The target is ecotin from Alphaproteobacteria, a member of a family of serine protease inhibitors. The site on it consists mostly of loops, offering exposed backbone, methionines and small side chains, with arginines alongside.

Target sequence: MALSSSVRPRLGWRLSACSLVAALAAGEAQAQPRPPRDELQAFPQAGPGQVRRIIRLPAERDENALRVGLVVGRTMWVDCNRQMFSARIEERTAEGWGYTYYVVTSAGPPASTMMACPTNARSQQFVRSADEPLLRYNSRLPLVVFAPNDVEIRYRSWRAGPEVTAR

Starting minibinder, 65 residues: MEEFLLYEDKYYDDDNDIVDLKIYIDKDGYIIVELKKEGKKPMAFRFEPSKDSEDLIKVIIKFYQ

Here is the predicted structure of the unmutated complex.
Amino acid sequence: MALSSSVRPRLGWRLSACSLVAALAAGEAQAQPRPPRDELQAFPQAGPGQVRRIIRLPAERDENALRVGLVVGRTMWVDCNRQMFSARIEERTAEGWGYTYYVVTSAGPPASTMMACPTNARSQQFVRSADEPLLRYNSRLPLVVFAPNDVEIRYRSWRAGPEVTAR
Amino acid sequence: MEEFLLYEDKYYDDDNDIVDLKIYIDKDGYIIVELKKEGKKPMAFRFEPSKDSEDLIKVIIKFYQ
Repeated sequence: MALSSSVRPRLGWRLSACSLVAALAAGEAQAQPRPPRDELQAFPQAGPGQVRRIIRLPAERDENALRVGLVVGRTMWVDCNRQMFSARIEERTAEGWGYTYYVVTSAGPPASTMMACPTNARSQQFVRSADEPLLRYNSRLPLVVFAPNDVEIRYRSWRAGPEVTAR
Repeated sequence: MEEFLLYEDKYYDDDNDIVDLKIYIDKDGYIIVELKKEGKKPMAFRFEPSKDSEDLIKVIIKFYQ
């Protein structure tokens, strides 16, 4: 069975005509409307038993070197025992403009250690959940978090250290 | 009023230490999670059963490490 050789045509300059037609067909402007000045209109309202928390981060010189640690917790009266709870945080996308927001979907009842305390003394403490997700630092958009009424949201900045070459 | 065992296991934590894990329901219907390993104070945690119980057990295990 003989293999036929193919002839490669030289069409380089004719592709310019096709590119011109394709450029005209792709001439639609990719102008996306700027979101409303009140960006909060792009986000849903809080549902029953929820609160919408708004975090506005300050502008920084190099925001790509920063992350936001999202701290989920409860302020509780505690004795000598340690309290813990789980919290589940989900990332979601708002309809319309497609902005990212977060929902604490679950914050279960707390677990307590079982120590016999020497006194009945209690104090208020902020009990954080186990995880602190690190989120993109973006001062141009609000960081919107929905959480149950009894959940408090705190945050802090994390900064990348210098790069080090692995050995 | 009885306690009953839900789960018992031994596992290696992030430092390759063996942890003894015991999970049971106490006489009042609460979940008890007991953890111990050599060289560390044993701990026990008590909480109400809920749809979040599994997540809370994971949090407790991570904390004990």

All structures and binding outcomes here are predictions, with no measurements behind them.

The binder's fourth strand pairs with the backbone of target Ser112 and Met114, while its helix lies against the target stretch from Arg82 to Arg88. Each design mutates the best binder so far, which we call the template.

Do phenylalanine 45 to lysine, aspartate 52 to glutamate and aspartate 55 to asparagine make this a weaker binder?

Result: Yes, far weaker in the prediction, with no reliable pose. In the template, Phe45 rests on target Met84, Ala111 and Thr113, Asp52 hydrogen-bonds to target Ser106, and Asp55 forms a salt bridge with target Arg88. Any of the three mutations could be responsible.

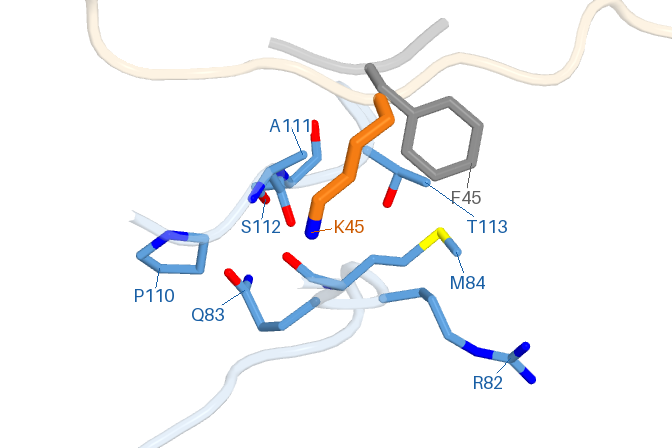
Phenylalanine 45 to lysine, overlaid on the template's pose near target Met84 and Thr113, with the old side chain gray, the new orange and the target blue. Each close-up shows one of several predicted models, with close polar atoms joined by dashes; the discussion ignores those that don't recur across predictions.

Would aspartate 52 to arginine alone strengthen the binder's grip?

Result: No, the predicted grip weakens greatly, and the binder cannot be placed with confidence. A long, positive side chain may fit poorly where the short loop aspartate meets target Ser106 and Gly108.

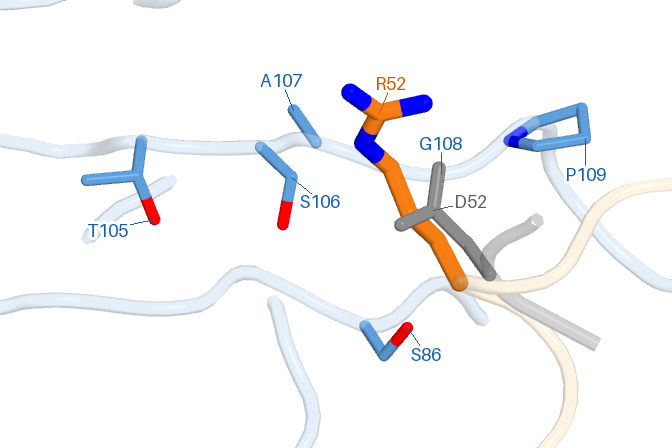
Aspartate 52 to arginine, near target Ser106 and Gly108.

What affinity change is expected from arginine 46 to glutamine, isoleucine 60 to glutamine and lysine 62 to glutamate?

Result: A large predicted decrease, leaving the pose uncertain. The template's Arg46 pairs with the backbone of target Ser112 and lies against target Met114, while the two helix residues only graze the target. Their effects cannot be separated here.

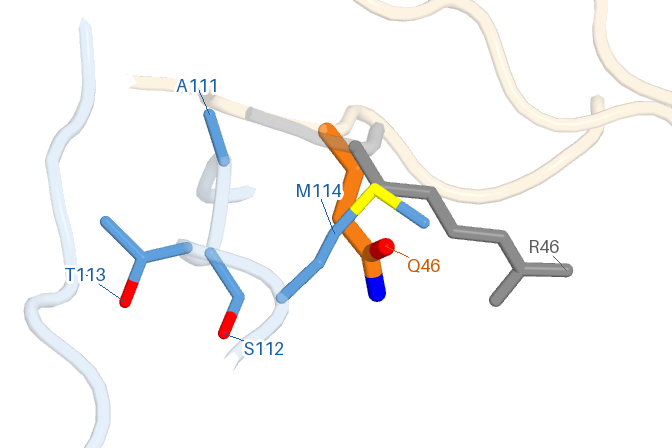
Arginine 46 to glutamine, overlaid on the template's pose near target Ser112 and Met114.

Will arginine 46 to methionine let the binder engage the target more strongly?

Result: No, far less strongly, as modelled, and no dependable pose emerges. Methionine could make the same backbone hydrogen bond, so the side chain seems to matter, perhaps through its polar tip.

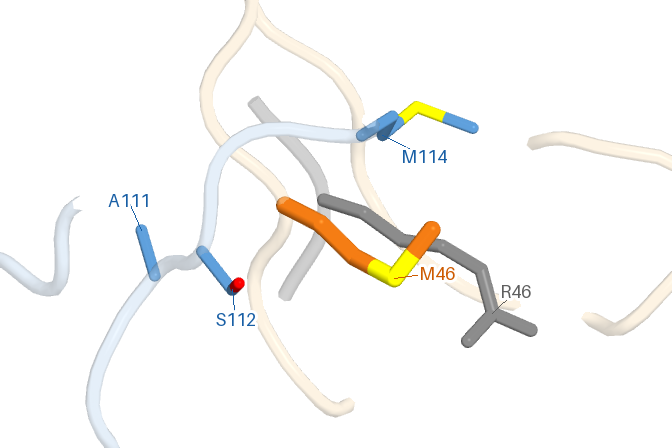
Arginine 46 to methionine, overlaid on the template's pose near target Ser112 and Met114.

Do arginine 46 to asparagine, phenylalanine 47 to tyrosine and lysine 51 to tyrosine compromise recognition?

Result: No, predicted recognition is essentially unaffected. Binder Asn46 keeps the contacts with target Ser112 and Met114, and Tyr47 still meets target Ala111. Added packing by binder Ala44, Phe45 and Val59 may offset Asp52 letting go of target Ser106 and Gly108. The template stays.

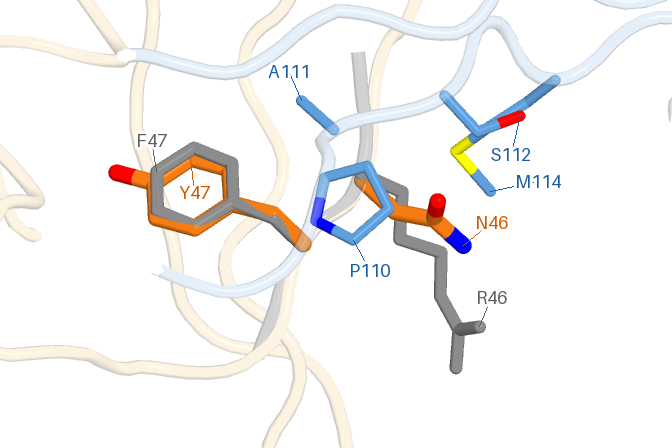
Arginine 46 to asparagine and phenylalanine 47 to tyrosine, near target Ala111, Ser112 and Met114.

How would binding shift if the binder took on glutamate 3 to arginine?

Result: It is predicted to strengthen, and this design becomes the template. The charge reverses on the first strand, but neither residue steadily touches the target, so contacts do not explain the gain.

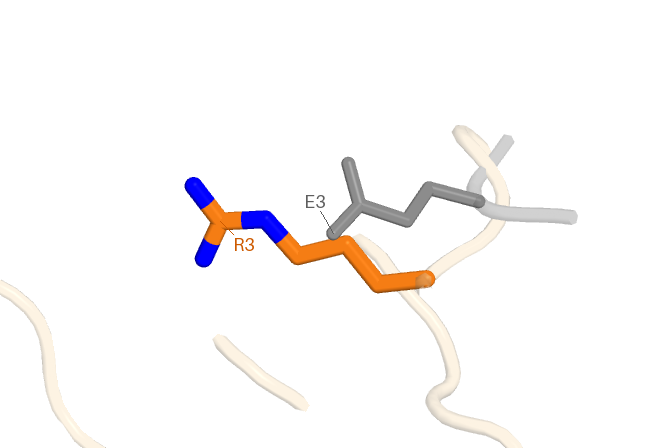
Glutamate 3 to arginine, with no target residue close enough to draw.

Does glutamate 48 to glutamine make this a weaker binder?

Result: No, computed binding is about unchanged, and we keep the template. Both loop residues just brush target Pro109, suggesting that the charge is dispensable. A new hydrogen bond from binder Lys51 to target Ser106 brings no evident benefit.

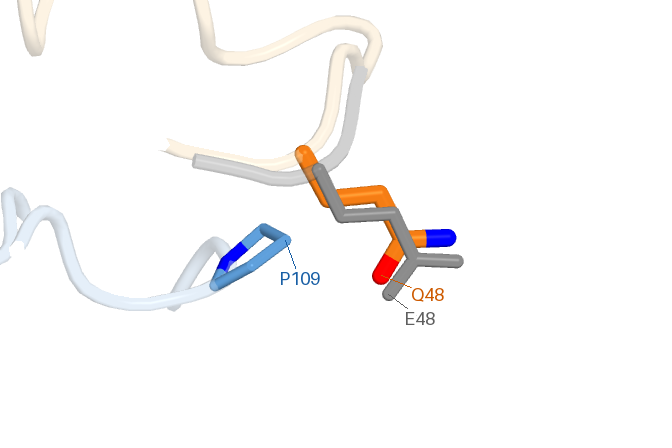
Glutamate 48 to glutamine, beside target Pro109.

Would isoleucine 25 to glutamine strengthen the grip?

Result: No, predicted binding stays roughly where it is, so the template stands. Whether hydrophobic or polar, this second-strand residue makes no lasting contact with the target.

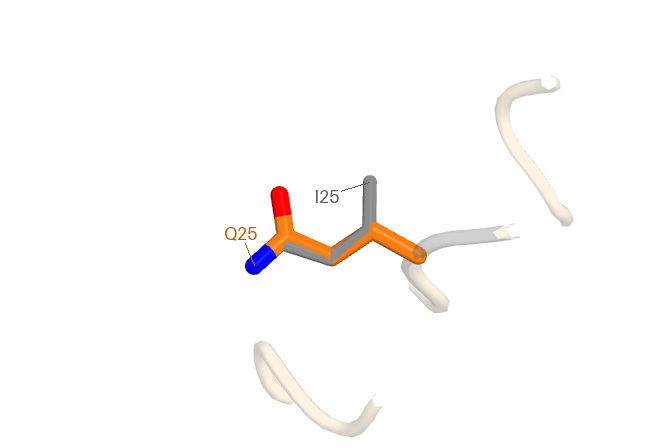
Isoleucine 25 to glutamine, with no target residue in view.

What is the expected affinity change for phenylalanine 45 to leucine?

Result: A large predicted decrease. Leucine still reaches target Met84, Ala111 and Thr113, and even adds Ser112, so lost partners are not the explanation. The broad aromatic ring probably fills this space better than a smaller, branched side chain.

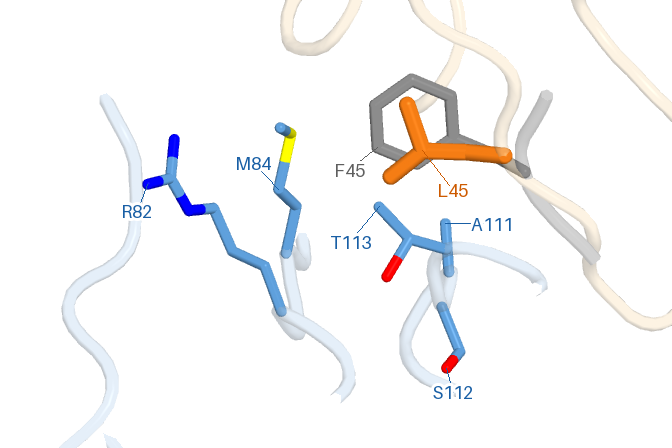
Phenylalanine 45 to leucine, among target Met84, Ala111, Ser112 and Thr113.

Will arginine 46 to lysine let the binder engage more strongly?

Result: No, about as strongly in the model, and arginine stays. Lysine, also long and positive, preserves the contacts with target Ser112 and Met114. Extra contacts from binder Lys51, Val59 and Ile60 yield no clear advantage.

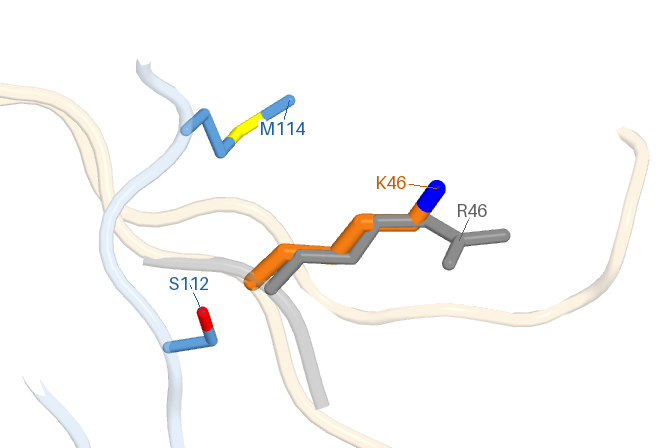
Arginine 46 to lysine, beside target Ser112 and Met114.

Does leucine 56 to isoleucine compromise recognition?

Result: No, predicted recognition improves, and the mutation joins the template. This helix position sits against target Phe85 and Ala111 both before and after, while binder Lys51 gains a hydrogen bond to target Ser106. That bond also appears in designs that do not improve, so a better fit of isoleucine's branching is the likelier reason.

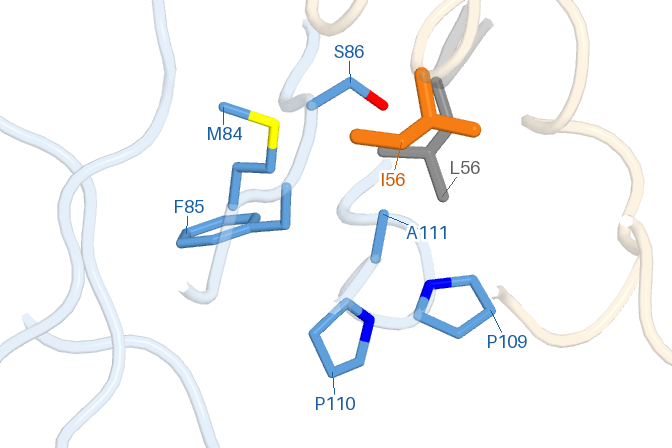
Leucine 56 to isoleucine, near target Phe85 and Ala111.

How would binding shift with phenylalanine 63 to isoleucine?

Result: It is expected to weaken. The ring on the helix covers target Arg82 and Met84, whereas isoleucine reaches only Met84. Binder Ala44 also loses its backbone bond to target Met114, and binder Ile56 its packing on target Phe85 and Ala111, suggesting that the ring helps seat the wider interface.

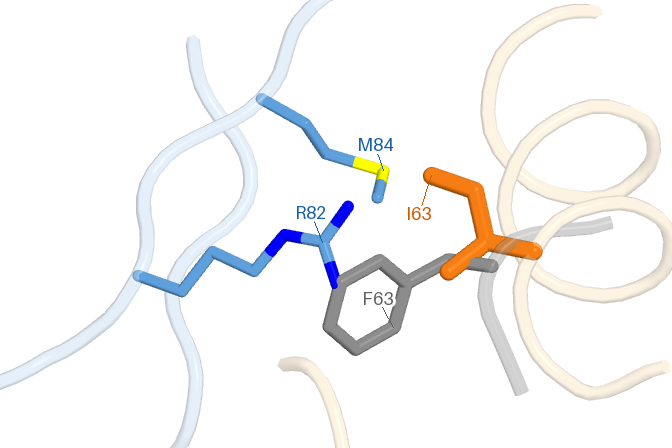
Phenylalanine 63 to isoleucine, beside target Arg82 and Met84.

Does tyrosine 7 to aspartate make this a weaker binder?

Result: No, modelled binding is much the same, and the template is retained. The chemical change is large, but this first-strand position has no stable target contact either way.

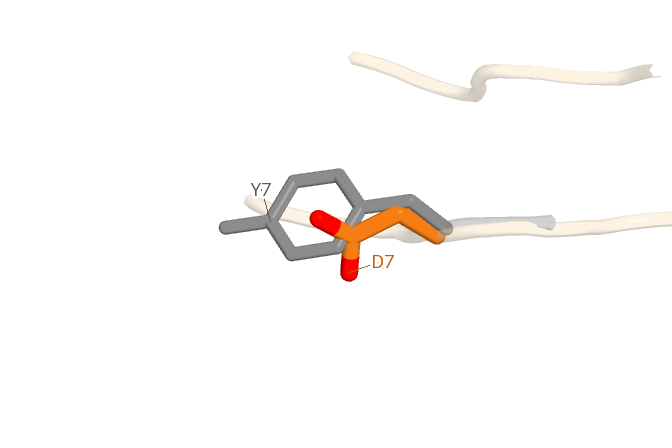
Tyrosine 7 to aspartate, with no target residue near enough to show.

Would alanine 44 to glycine, arginine 46 to asparagine and isoleucine 60 to glutamate strengthen the grip?

Result: No, the predicted grip is far weaker, with no trustworthy pose. Glycine may loosen the strand that pairs with target Met114, and glutamate brings charge near the nonpolar target Met84 and Ala111. Asparagine is tolerated in an earlier combination, but no single cause is isolated.

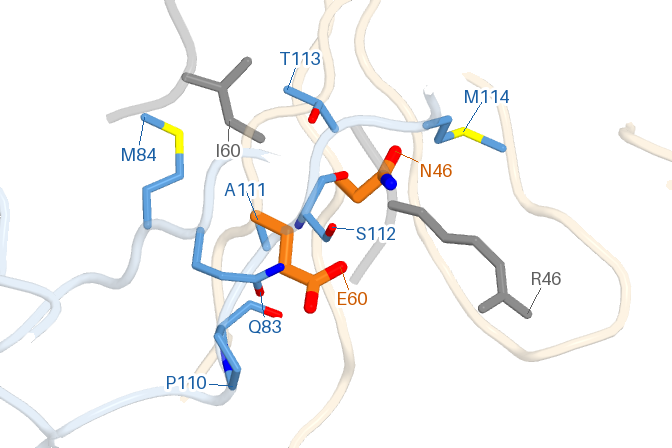
Arginine 46 to asparagine and isoleucine 60 to glutamate, overlaid on the template's pose near target Met84, Ala111 and Met114.

What affinity change should we expect from glutamate 2 to lysine, aspartate 52 to tyrosine and serine 53 to asparagine?

Result: A predicted increase, and all three enter the template. Binder Tyr52 lies along target Ser106, Ala107 and Gly108, although the hydrogen bonds from binder positions 51 and 52 to that serine disappear. The other two mutated positions make no steady target contact. A flat ring may suit these small residues, but the gain belongs to the trio.

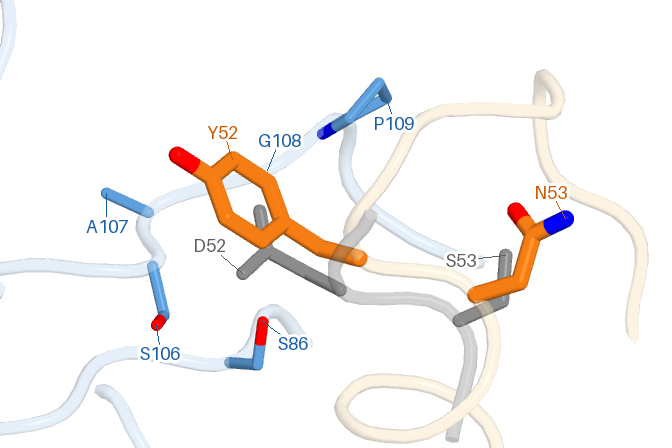
Aspartate 52 to tyrosine and serine 53 to asparagine, near target Ser106, Ala107 and Gly108.

Will phenylalanine 45 to tryptophan, phenylalanine 47 to tyrosine and phenylalanine 63 to tyrosine let the binder engage more strongly?

Result: No, less strongly, by prediction. Binder Trp45 spreads onto more of the target, including Arg82 and Gln83, while binder Tyr47 stays on target Ala111 and Tyr63 adds a hydrogen bond to target Arg82. Yet the pose shifts and binder Ile60 leaves target Ala111, perhaps because the larger side chains crowd the interface.

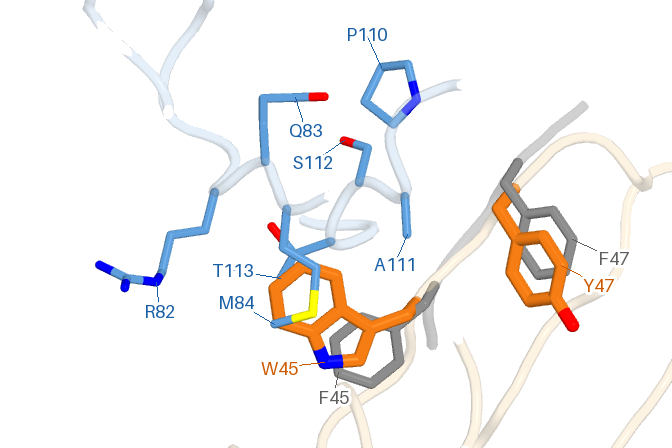
Phenylalanine 45 to tryptophan and phenylalanine 47 to tyrosine, near target Arg82, Met84 and Ala111.

Does methionine 1 to glutamine compromise recognition?

Result: No, computed recognition is about the same, and the template stays. Neither version of the binder's first residue holds a contact with the target.

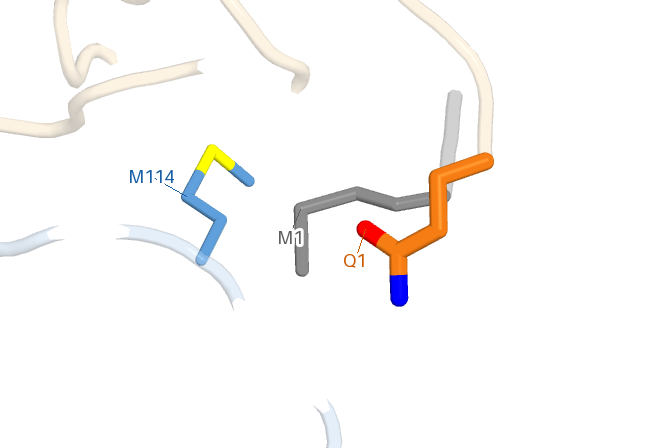
Methionine 1 to glutamine, shown with target Met114.

How would binding shift if the binder took on glutamate 48 to aspartate?

Result: It is predicted to weaken sharply. Both acids touch target Pro109, but binder Ser50 loses that proline and Tyr52 loses target Ser106 and Ala107. New contacts, including a salt bridge from binder Glu54 to target Arg88, do not compensate. The shorter side chain may rearrange the binder's loop.

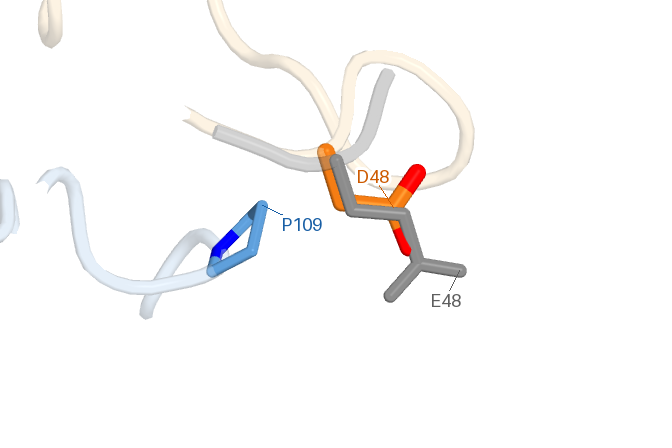
Glutamate 48 to aspartate, beside target Pro109.

The best design, predicted to bind far better than the start, carries glutamate 2 to lysine, glutamate 3 to arginine, aspartate 52 to tyrosine, serine 53 to asparagine and leucine 56 to isoleucine.

Its sequence: MKRFLLYEDKYYDDDNDIVDLKIYIDKDGYIIVELKKEGKKPMAFRFEPSKYNEDIIKVIIKFYQ

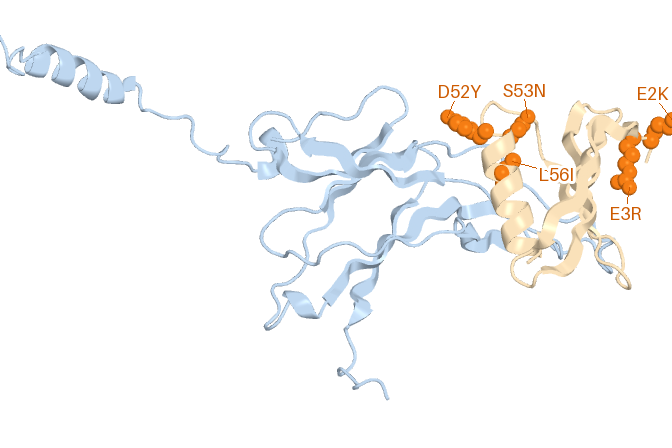
The whole final complex, with the target pale blue, the binder pale orange and the side chains that differ from the start as orange spheres.

So what does this target want? The predictions favor a binder strand whose Ala44 and Arg46 pair with the backbone of target Met114 and Ser112, with binder Ile32 also against that methionine. Position 46 accepts lysine and, in one combination, asparagine. They favor phenylalanines at binder positions 45 and 63 around target Met84, an aromatic ring at 47, and a hydrophobic helix face of Ile56, Val59 and Ile60. The best model also keeps binder Asp55 paired with target Arg88 and lays Tyr52 along the target loop, with glutamate's length apparently mattering at binder position 48.

The predictions disfavor leucine at binder position 45, methionine at 46, aspartate at 48, arginine at 52 and isoleucine at 63. Less certainly, since the mutations come in groups, they disfavor polar residues at 60 and enlarging several interface rings at once.